The site on Gar1 from Archaeoglobaceae poses a mixed chemical problem. Its strands display isoleucines, valines and tyrosines right beside lysine and aspartate, so a binder has to cover greasy surface while accommodating charges of both signs. The binder here was a nanobody, and it approached the site through its CDR3 loop.

Target sequence: MLKRIGIVAKISKTGNIIVKAEYVPKIGADVVDKRLRKIGYVYDVIGPVSQPYVVVRPKDKNPDLSGSELFVVIEDGRGGKGKGKGGRKKGGRKGEGSRKGRNR

Starting nanobody: QVQLVESGGGLVQAGGSLRLSCAASRRTVRLLLMAWFRQAPGKEREFVAKINLDDGSTTYGDSVKGRFTISRDNAEYLVYLQMDSLKPEDTAVYYCAANRVPLDFDEAELMSYWGQGTQVTVSS

Backbone model:
């Protein structure tokens, strides 16, 4: 699921992208544009609580993104490869030990 | 949050010098940028100087270049503003500000942490 962060306000000389935030994402979240191109990651959130800015660290040098909308991918529990979710724990056999007959 | 505490403000005659200090509270948050801003009555807050605590680089506002020097103590919790050749126009409340990210911008709206300010008054 995509959530809009806000509009790019500035780009630093080192390429860090500063987004004027309407939604504050988690640090480390993947950032994409409206065409789902990967832009980079949320590196930090700065500024006052009343108007935060998101610092996005780009994966590549990008053209000027000023004025563009950026988005984060919000985890849906199955977004990552599915494979990591095997397990269940279950505890084996639980109920074992004390259920049979009377035992104290 | 990090607390920043400024000190060293006061009254000084034109042509004089003053040194401001900014101490960051002892927290687990690492600061990588510290800066000074100032605000005179009726004016907007103005960028004065900043220091990148990662590489030591400094930047100054045009109105103070050559007269003010930002520096840090080896302890990394103290930053100084040495103000020389002071003019009446330097009269303002001076604020310390900081971020966890070393930015190359001078806008106050991008700073996460602020001190309460210290008054500097330069008389003729």
């Amino acid at each position: 699921m995509l959530k809009r962060i806000g509009i790019v306000a500035k780009i630093s000389k080192t390429g860090n992208i500063i987004v004027k935030a309407e939604y504050v994402p988690k640090i480390g979240a993947d950032v994409v544009d409206k065409r789902l191109r990967k832009i980079g990651y949320v590196y930090d959130v700065i500024g006052p609580v009343s108007q935060p800015y998101v610092v996005v660290r780009p994966k590549d040098k990008n053209p000027d993104l000023s004025g563009s909308e950026l988005f984060v991918v919000i985890e849906d529990g199955r977004g990552g490869k599915g494979k990591g979710k095997g397990g269940r724990k279950k505890g084996g056999r639980k109920g074992e030990g004390s259920r049979k007959g009377r035992n104290r | 949050q990090v607390q920043l505490v400024e000190s060293g403000g006061g009254l000084v005659q034109a042509g004089g010098s003053l040194r401001l200090s900014c101490a960051a509270s002892r927290r687990t948050v690492r600061l990588l940028l510290m800066a000074w801003f100032r605000q005179a009555p009726g004016k907007e807050r103005e960028f004065v100087a900043k220091i990148n605590l990662d590489d030591g680089s400094t930047t100054y506002g045009d109105s103070v270049k050559g007269r003010f020097t930002i520096s840090r103590d080896n302890a990394e919790y103290l930053v100084y503003l040495q103000m020389d050749s002071l003019k009446p126009e330097d009269t303002a409340v001076y604020y310390c500000a900081a971020n966890r990210v070393p930015l190359d911008f001078d806008e106050a709206e991008l700073m996460s942490y602020w001190g309460q300010g210290t008054q500097v008054t330069v008389s003729s």

Residues are numbered sequentially along each chain, without an antibody numbering scheme. All structures were computer models of the complex, and every binding outcome was predicted from them rather than measured.

## Round 1: positions 104, 105 and 109

Three binder swaps came together: aspartate 104 to asparagine, phenylalanine 105 to methionine and glutamate 109 to lysine. Asp104 had rested against target Ser12 and Lys13, hydrogen bonding to the latter's backbone. Phe105 had covered target Lys10 and Ser12, and Glu109 had hydrogen bonded to target Tyr53.

Computed binding went down, and the starting sequence remained the working design. No reliable pose emerged. Making the loop more positive near target lysines may have hurt, but the swaps could not be separated.

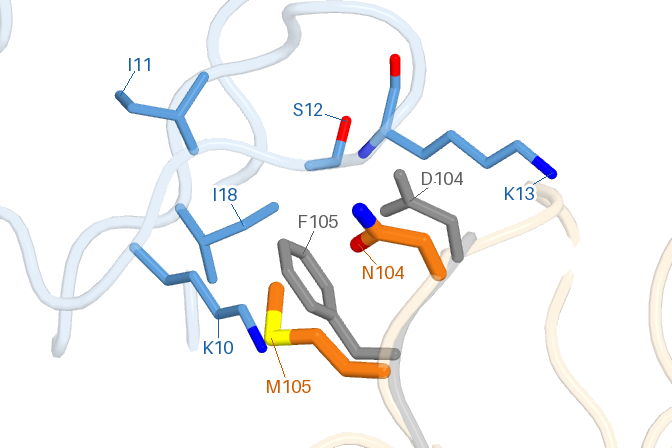
Phenylalanine 105 to methionine and aspartate 104 to asparagine near target Lys10, Ser12 and Lys13, with old side chains gray, new ones orange and target residues blue. These views use one predicted model apiece and draw its polar contacts as dashes; the text counts only contacts that most of the models share.

## Round 2: position 112

The swap was serine 112 to lysine. The serine had hydrogen bonded to the backbone of target Gly47.

Predicted affinity was higher, and this became the working design. Lys112 formed a salt bridge with target Asp44, hydrogen bonded to the Val45 backbone and lay against Ile46, while binder Val101 lost contact with Asp44. Lysine probably suited the spot because its carbon chain could cross greasy surface and deliver a charge beyond it.

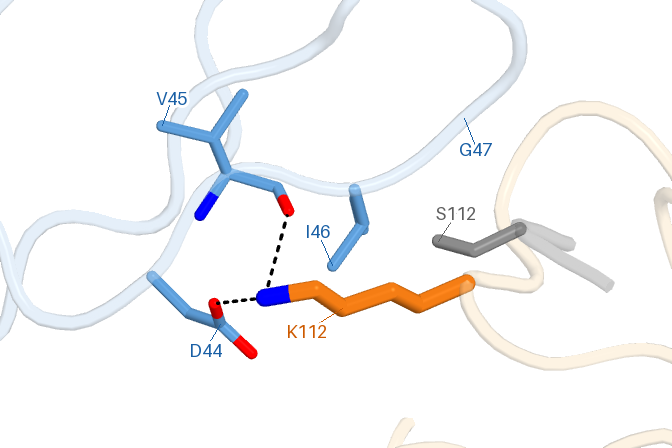
Serine 112 to lysine, with target Asp44, Val45, Ile46 and Gly47.

## Round 3: position 100

Next came arginine 100 to histidine, at a residue that formed a salt bridge with target Asp44.

The prediction hardly moved, and the working design kept arginine. His100 only grazed target Tyr43 and Asp44. The bridge seemed dispensable, perhaps because binder Lys112 already paired with that aspartate.

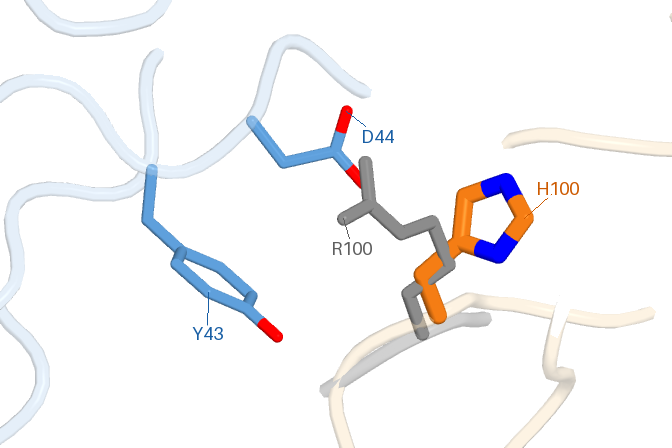
Arginine 100 to histidine beside target Tyr43 and Asp44.

## Round 4: position 111

This round changed methionine 111 to leucine. The methionine's backbone had hydrogen bonded to that of target Gly47.

The variant came out behind in the prediction and was dropped. Leu111 made only faint contact with Gly47. Leucine has the same backbone groups, so its branched side chain may have shifted the loop out of bonding position.

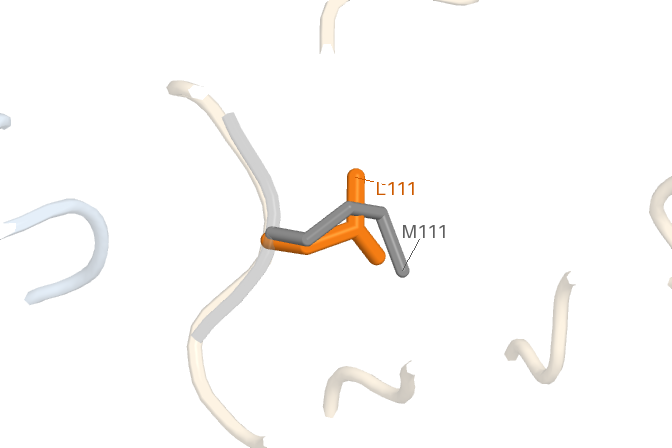
Methionine 111 to leucine, with the old binder overlaid on the new pose.

## Round 5: positions 32, 103 and 111

Leucine 32 to lysine was combined with leucine 103 to phenylalanine and methionine 111 to leucine. Leu32, in CDR1, had no stable target contact. Leu103 lightly brushed target Ile18 and Ile46, and Met111 held the Gly47 backbone bond.

Computed binding fell sharply, so none was kept. The model could not place the binder with confidence. Leu111 had already been unfavorable alone, but each swap's share was unclear.

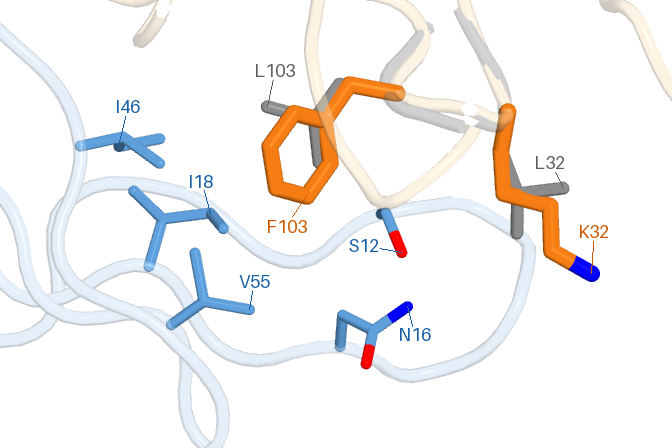
Leucine 103 to phenylalanine and leucine 32 to lysine, overlaid on the earlier pose with target Ile18, Ile46 and Val55.

## Round 6: position 106

Here the swap was aspartate 106 to histidine, at a CDR3 position with no lasting target contact.

Predicted affinity was about level, and the aspartate stayed. Histidine found no steady partner either, which suggested a tolerant position.

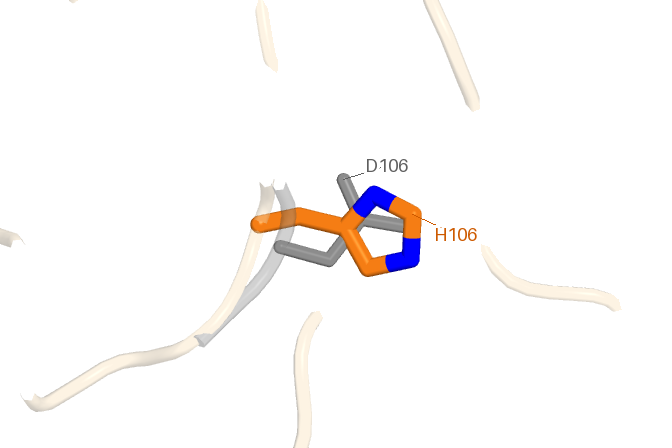
Aspartate 106 to histidine, with no target residue near enough to draw.

## Round 7: position 110

This round tried leucine 110 to phenylalanine. The leucine had sat against target Lys10 and Tyr53.

The variant came out ahead in the prediction and became the working design. Phe110 kept both contacts and reached target Ile18, which binder Phe105 now touched too. The broader ring likely covered more of the nonpolar patch between the tyrosine, the isoleucine and the lysine's carbon chain.

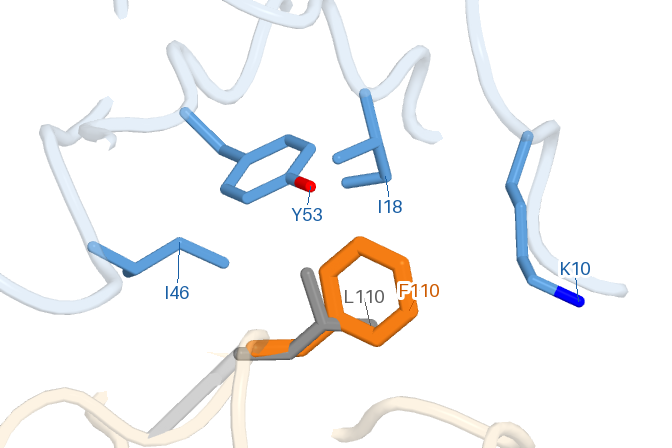
Leucine 110 to phenylalanine among target Lys10, Ile18, Ile46 and Tyr53.

## Round 8: positions 100, 104 and 106

The swaps were arginine 100 to histidine, aspartate 104 to glutamate and aspartate 106 to asparagine. Arg100 had paired with target Asp44, Asp104 had engaged target Ser12 and Lys13, and Asp106 had no steady partner.

Computed binding went up, and all three entered the working design. Glu104 preserved the aspartate's contacts, including the backbone hydrogen bond. His100 gave up the salt bridge, and Asn106 stayed unengaged.

Elsewhere, binder Leu103 settled against target Ile18, Phe110 reached Ile46, and Lys112 added packing against Asp44, while Phe105 lost target Ile11 and Ile18. The loop may have seated better overall, but no single swap could be credited.

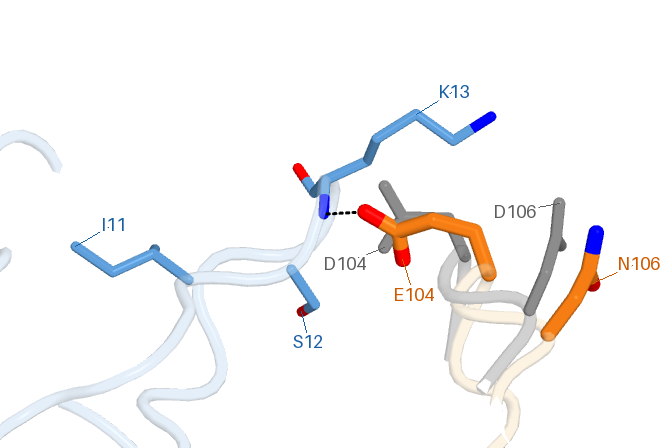
Aspartate 104 to glutamate and aspartate 106 to asparagine, with target Ile11, Ser12 and Lys13.

## Round 9: position 103

Leucine 103 to phenylalanine was now tested alone. The leucine rested on target Ile18.

Predicted affinity was far lower, and leucine stayed. There was no trustworthy pose to inspect, but a rigid ring may have been too bulky for this spot.

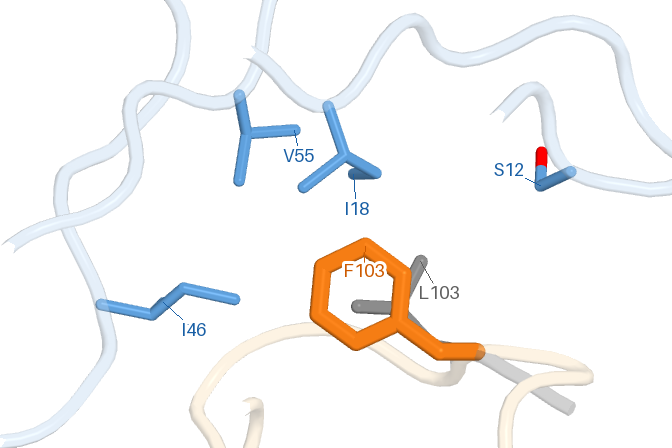
Leucine 103 to phenylalanine near target Ser12, Ile18, Ile46 and Val55.

## Round 10: position 103

The same contact with target Ile18 was probed by changing leucine 103 to tyrosine.

This variant finished far behind in the prediction and was discarded. Its placement was also uncertain. With both rings faring poorly, size or shape was a likelier cause than tyrosine's hydroxyl.

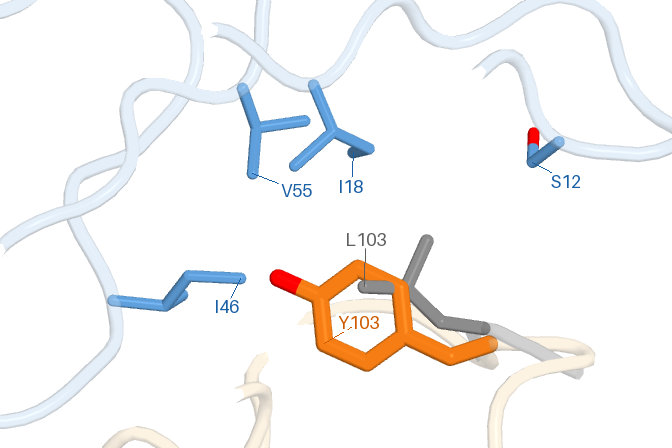
Leucine 103 to tyrosine, overlaid on the earlier pose with target Ile18, Ile46 and Val55.

## Round 11: positions 29, 103 and 111

Valine 29 to phenylalanine joined leucine 103 to phenylalanine and methionine 111 to leucine. Val29, in CDR1, had no steady target contact, whereas Leu103 touched target Ile18 and Met111 bonded to Gly47.

Computed binding dropped steeply, leaving the working design unchanged. No dependable pose resulted. Phe103 alone had caused a large loss, so this said little about position 29.

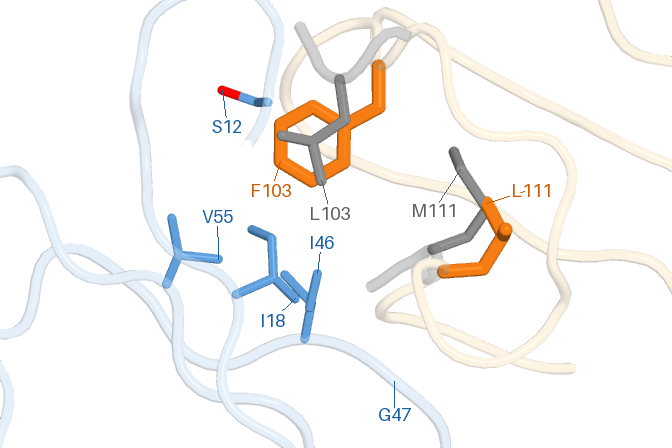
Leucine 103 to phenylalanine and methionine 111 to leucine, with target Ile18, Ile46, Gly47 and Val55.

## Round 12: positions 109, 110 and 112

This set comprised glutamate 109 to tyrosine, phenylalanine 110 to leucine and lysine 112 to glycine. On the target, Glu109 had bonded to Tyr53, Phe110 had covered Lys10, Ile18, Ile46 and Tyr53, and Lys112 had engaged Asp44, Val45 and Ile46.

Predicted affinity was much lower, and the set was rejected. The binder's position was unresolved. Removing two previously favorable side chains plausibly contributed, leaving the effect of Tyr109 unknown.

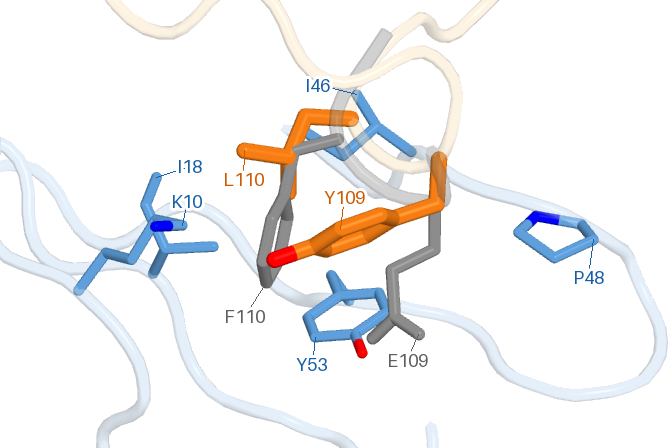
Phenylalanine 110 to leucine and glutamate 109 to tyrosine near target Lys10, Ile18, Ile46 and Tyr53.

## Round 13: position 105

The swap was phenylalanine 105 to leucine, where the ring had lain across target Lys10 and Ser12.

The prediction put this variant far behind, so phenylalanine stayed. Without a credible pose the cause was uncertain, but leucine may have lacked the flat area to cover those residues.

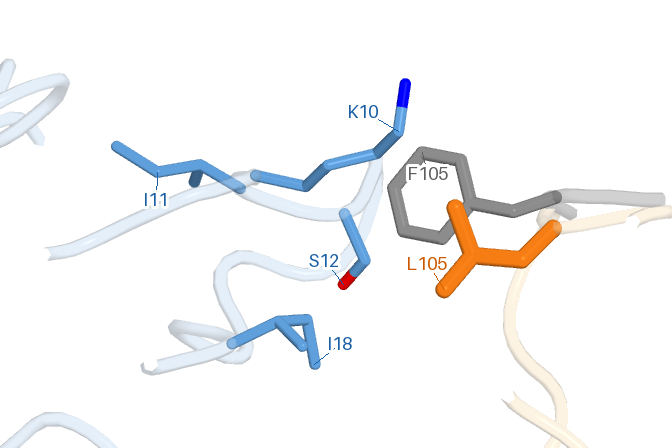
Phenylalanine 105 to leucine, overlaid on the earlier pose with target Lys10, Ile11, Ser12 and Ile18.

## Round 14: position 112

Lysine 112 to isoleucine replaced the residue that paired with target Asp44, bonded to the Val45 backbone and leaned on Ile46.

Computed binding went down heavily, and lysine was retained. The model offered no convincing pose. Isoleucine's side chain can form neither polar interaction, so greasiness alone was apparently insufficient.

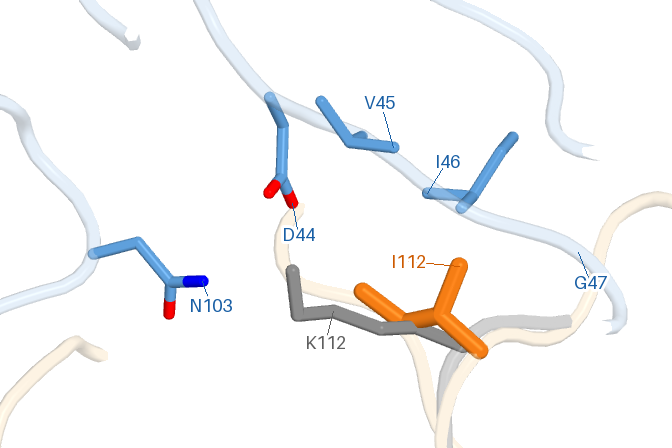
Lysine 112 to isoleucine, overlaid on the earlier pose with target Asp44, Val45, Ile46 and Gly47.

## Round 15: position 29

Valine 29 to phenylalanine was tried by itself, at a CDR1 residue with no consistent target contact.

Predicted affinity was lower, and valine stayed. Phe29 made no stable contact either, so the contacts did not explain the loss.

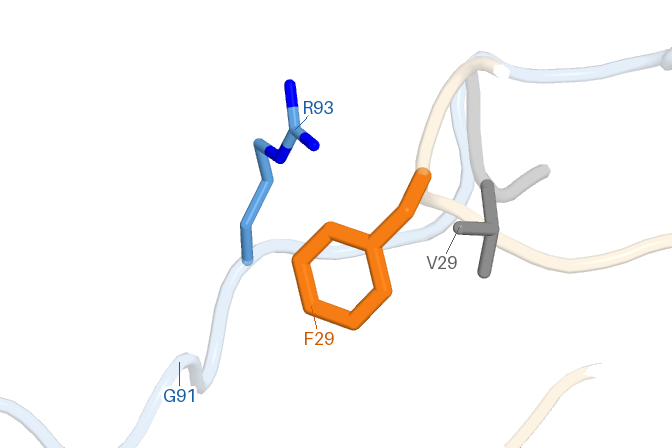
Valine 29 to phenylalanine, with the old binder overlaid on the new pose and target Gly91 and Arg93 drawn.

## Round 16: position 105

Phenylalanine 105 to proline changed the residue covering target Lys10 and Ser12.

It came out far behind in the prediction and was not kept. Again the pose was unreliable. Proline restricts the backbone, but leucine had also fared badly, so losing the aromatic ring was the simpler shared explanation.

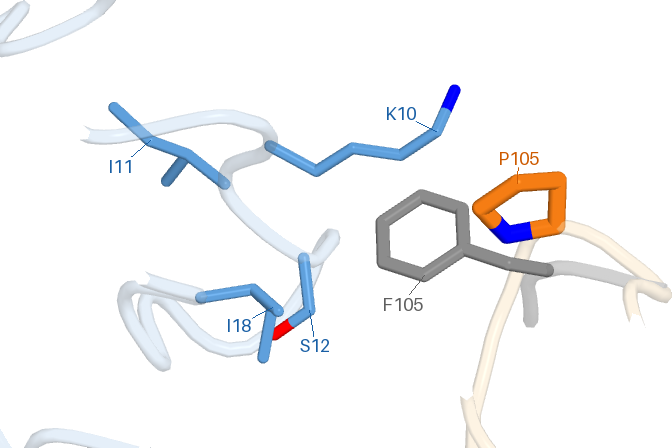
Phenylalanine 105 to proline, overlaid on the earlier pose with target Lys10, Ile11, Ser12 and Ile18.

## The resulting design

The best design was the one from round 8, carrying His100, Glu104, Asn106, Phe110 and Lys112. Its predicted affinity was far higher than the starting nanobody's, with moderate confidence in the modeled interface.

Final nanobody: QVQLVESGGGLVQAGGSLRLSCAASRRTVRLLLMAWFRQAPGKEREFVAKINLDDGSTTYGDSVKGRFTISRDNAEYLVYLQMDSLKPEDTAVYYCAANHVPLEFNEAEFMKYWGQGTQVTVSS

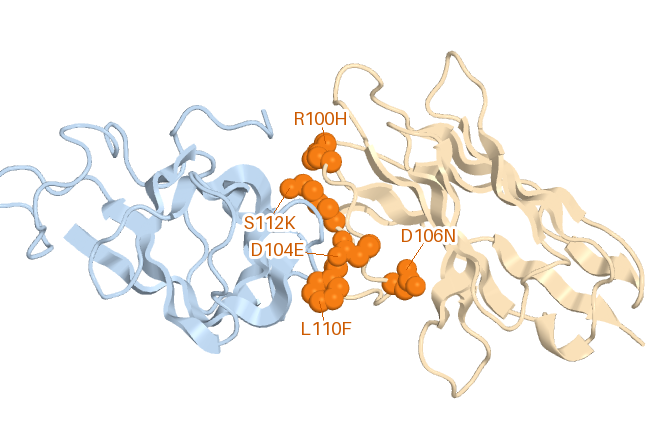
The final complex, with the target pale blue, the binder pale orange and side chains that differ from the start as orange spheres.

## What this target wants

The predictions favored a CDR3 with nonpolar side chains matched in size to each spot: phenylalanine at 110 over target Lys10, Ile18, Ile46 and Tyr53, phenylalanine at 105 over Lys10 and Ser12, and the smaller leucine at 103 against Ile18. Binder Val101 covered target Tyr43 and Val55 but was never varied.

Around that core, they favored lysine at 112 reaching target Asp44 and the Val45 backbone, and methionine at 111, whose backbone bonded to Gly47. Glutamates at 104 and 109 hydrogen bonded to the target's Lys13 backbone and Tyr53, though neither position was tested alone. Positions 100 and 106 appeared tolerant.

The changes to avoid, according to the predictions, were aromatic rings at 103, loss of the ring at 105, isoleucine at 112, leucine at 111 and phenylalanine at 29.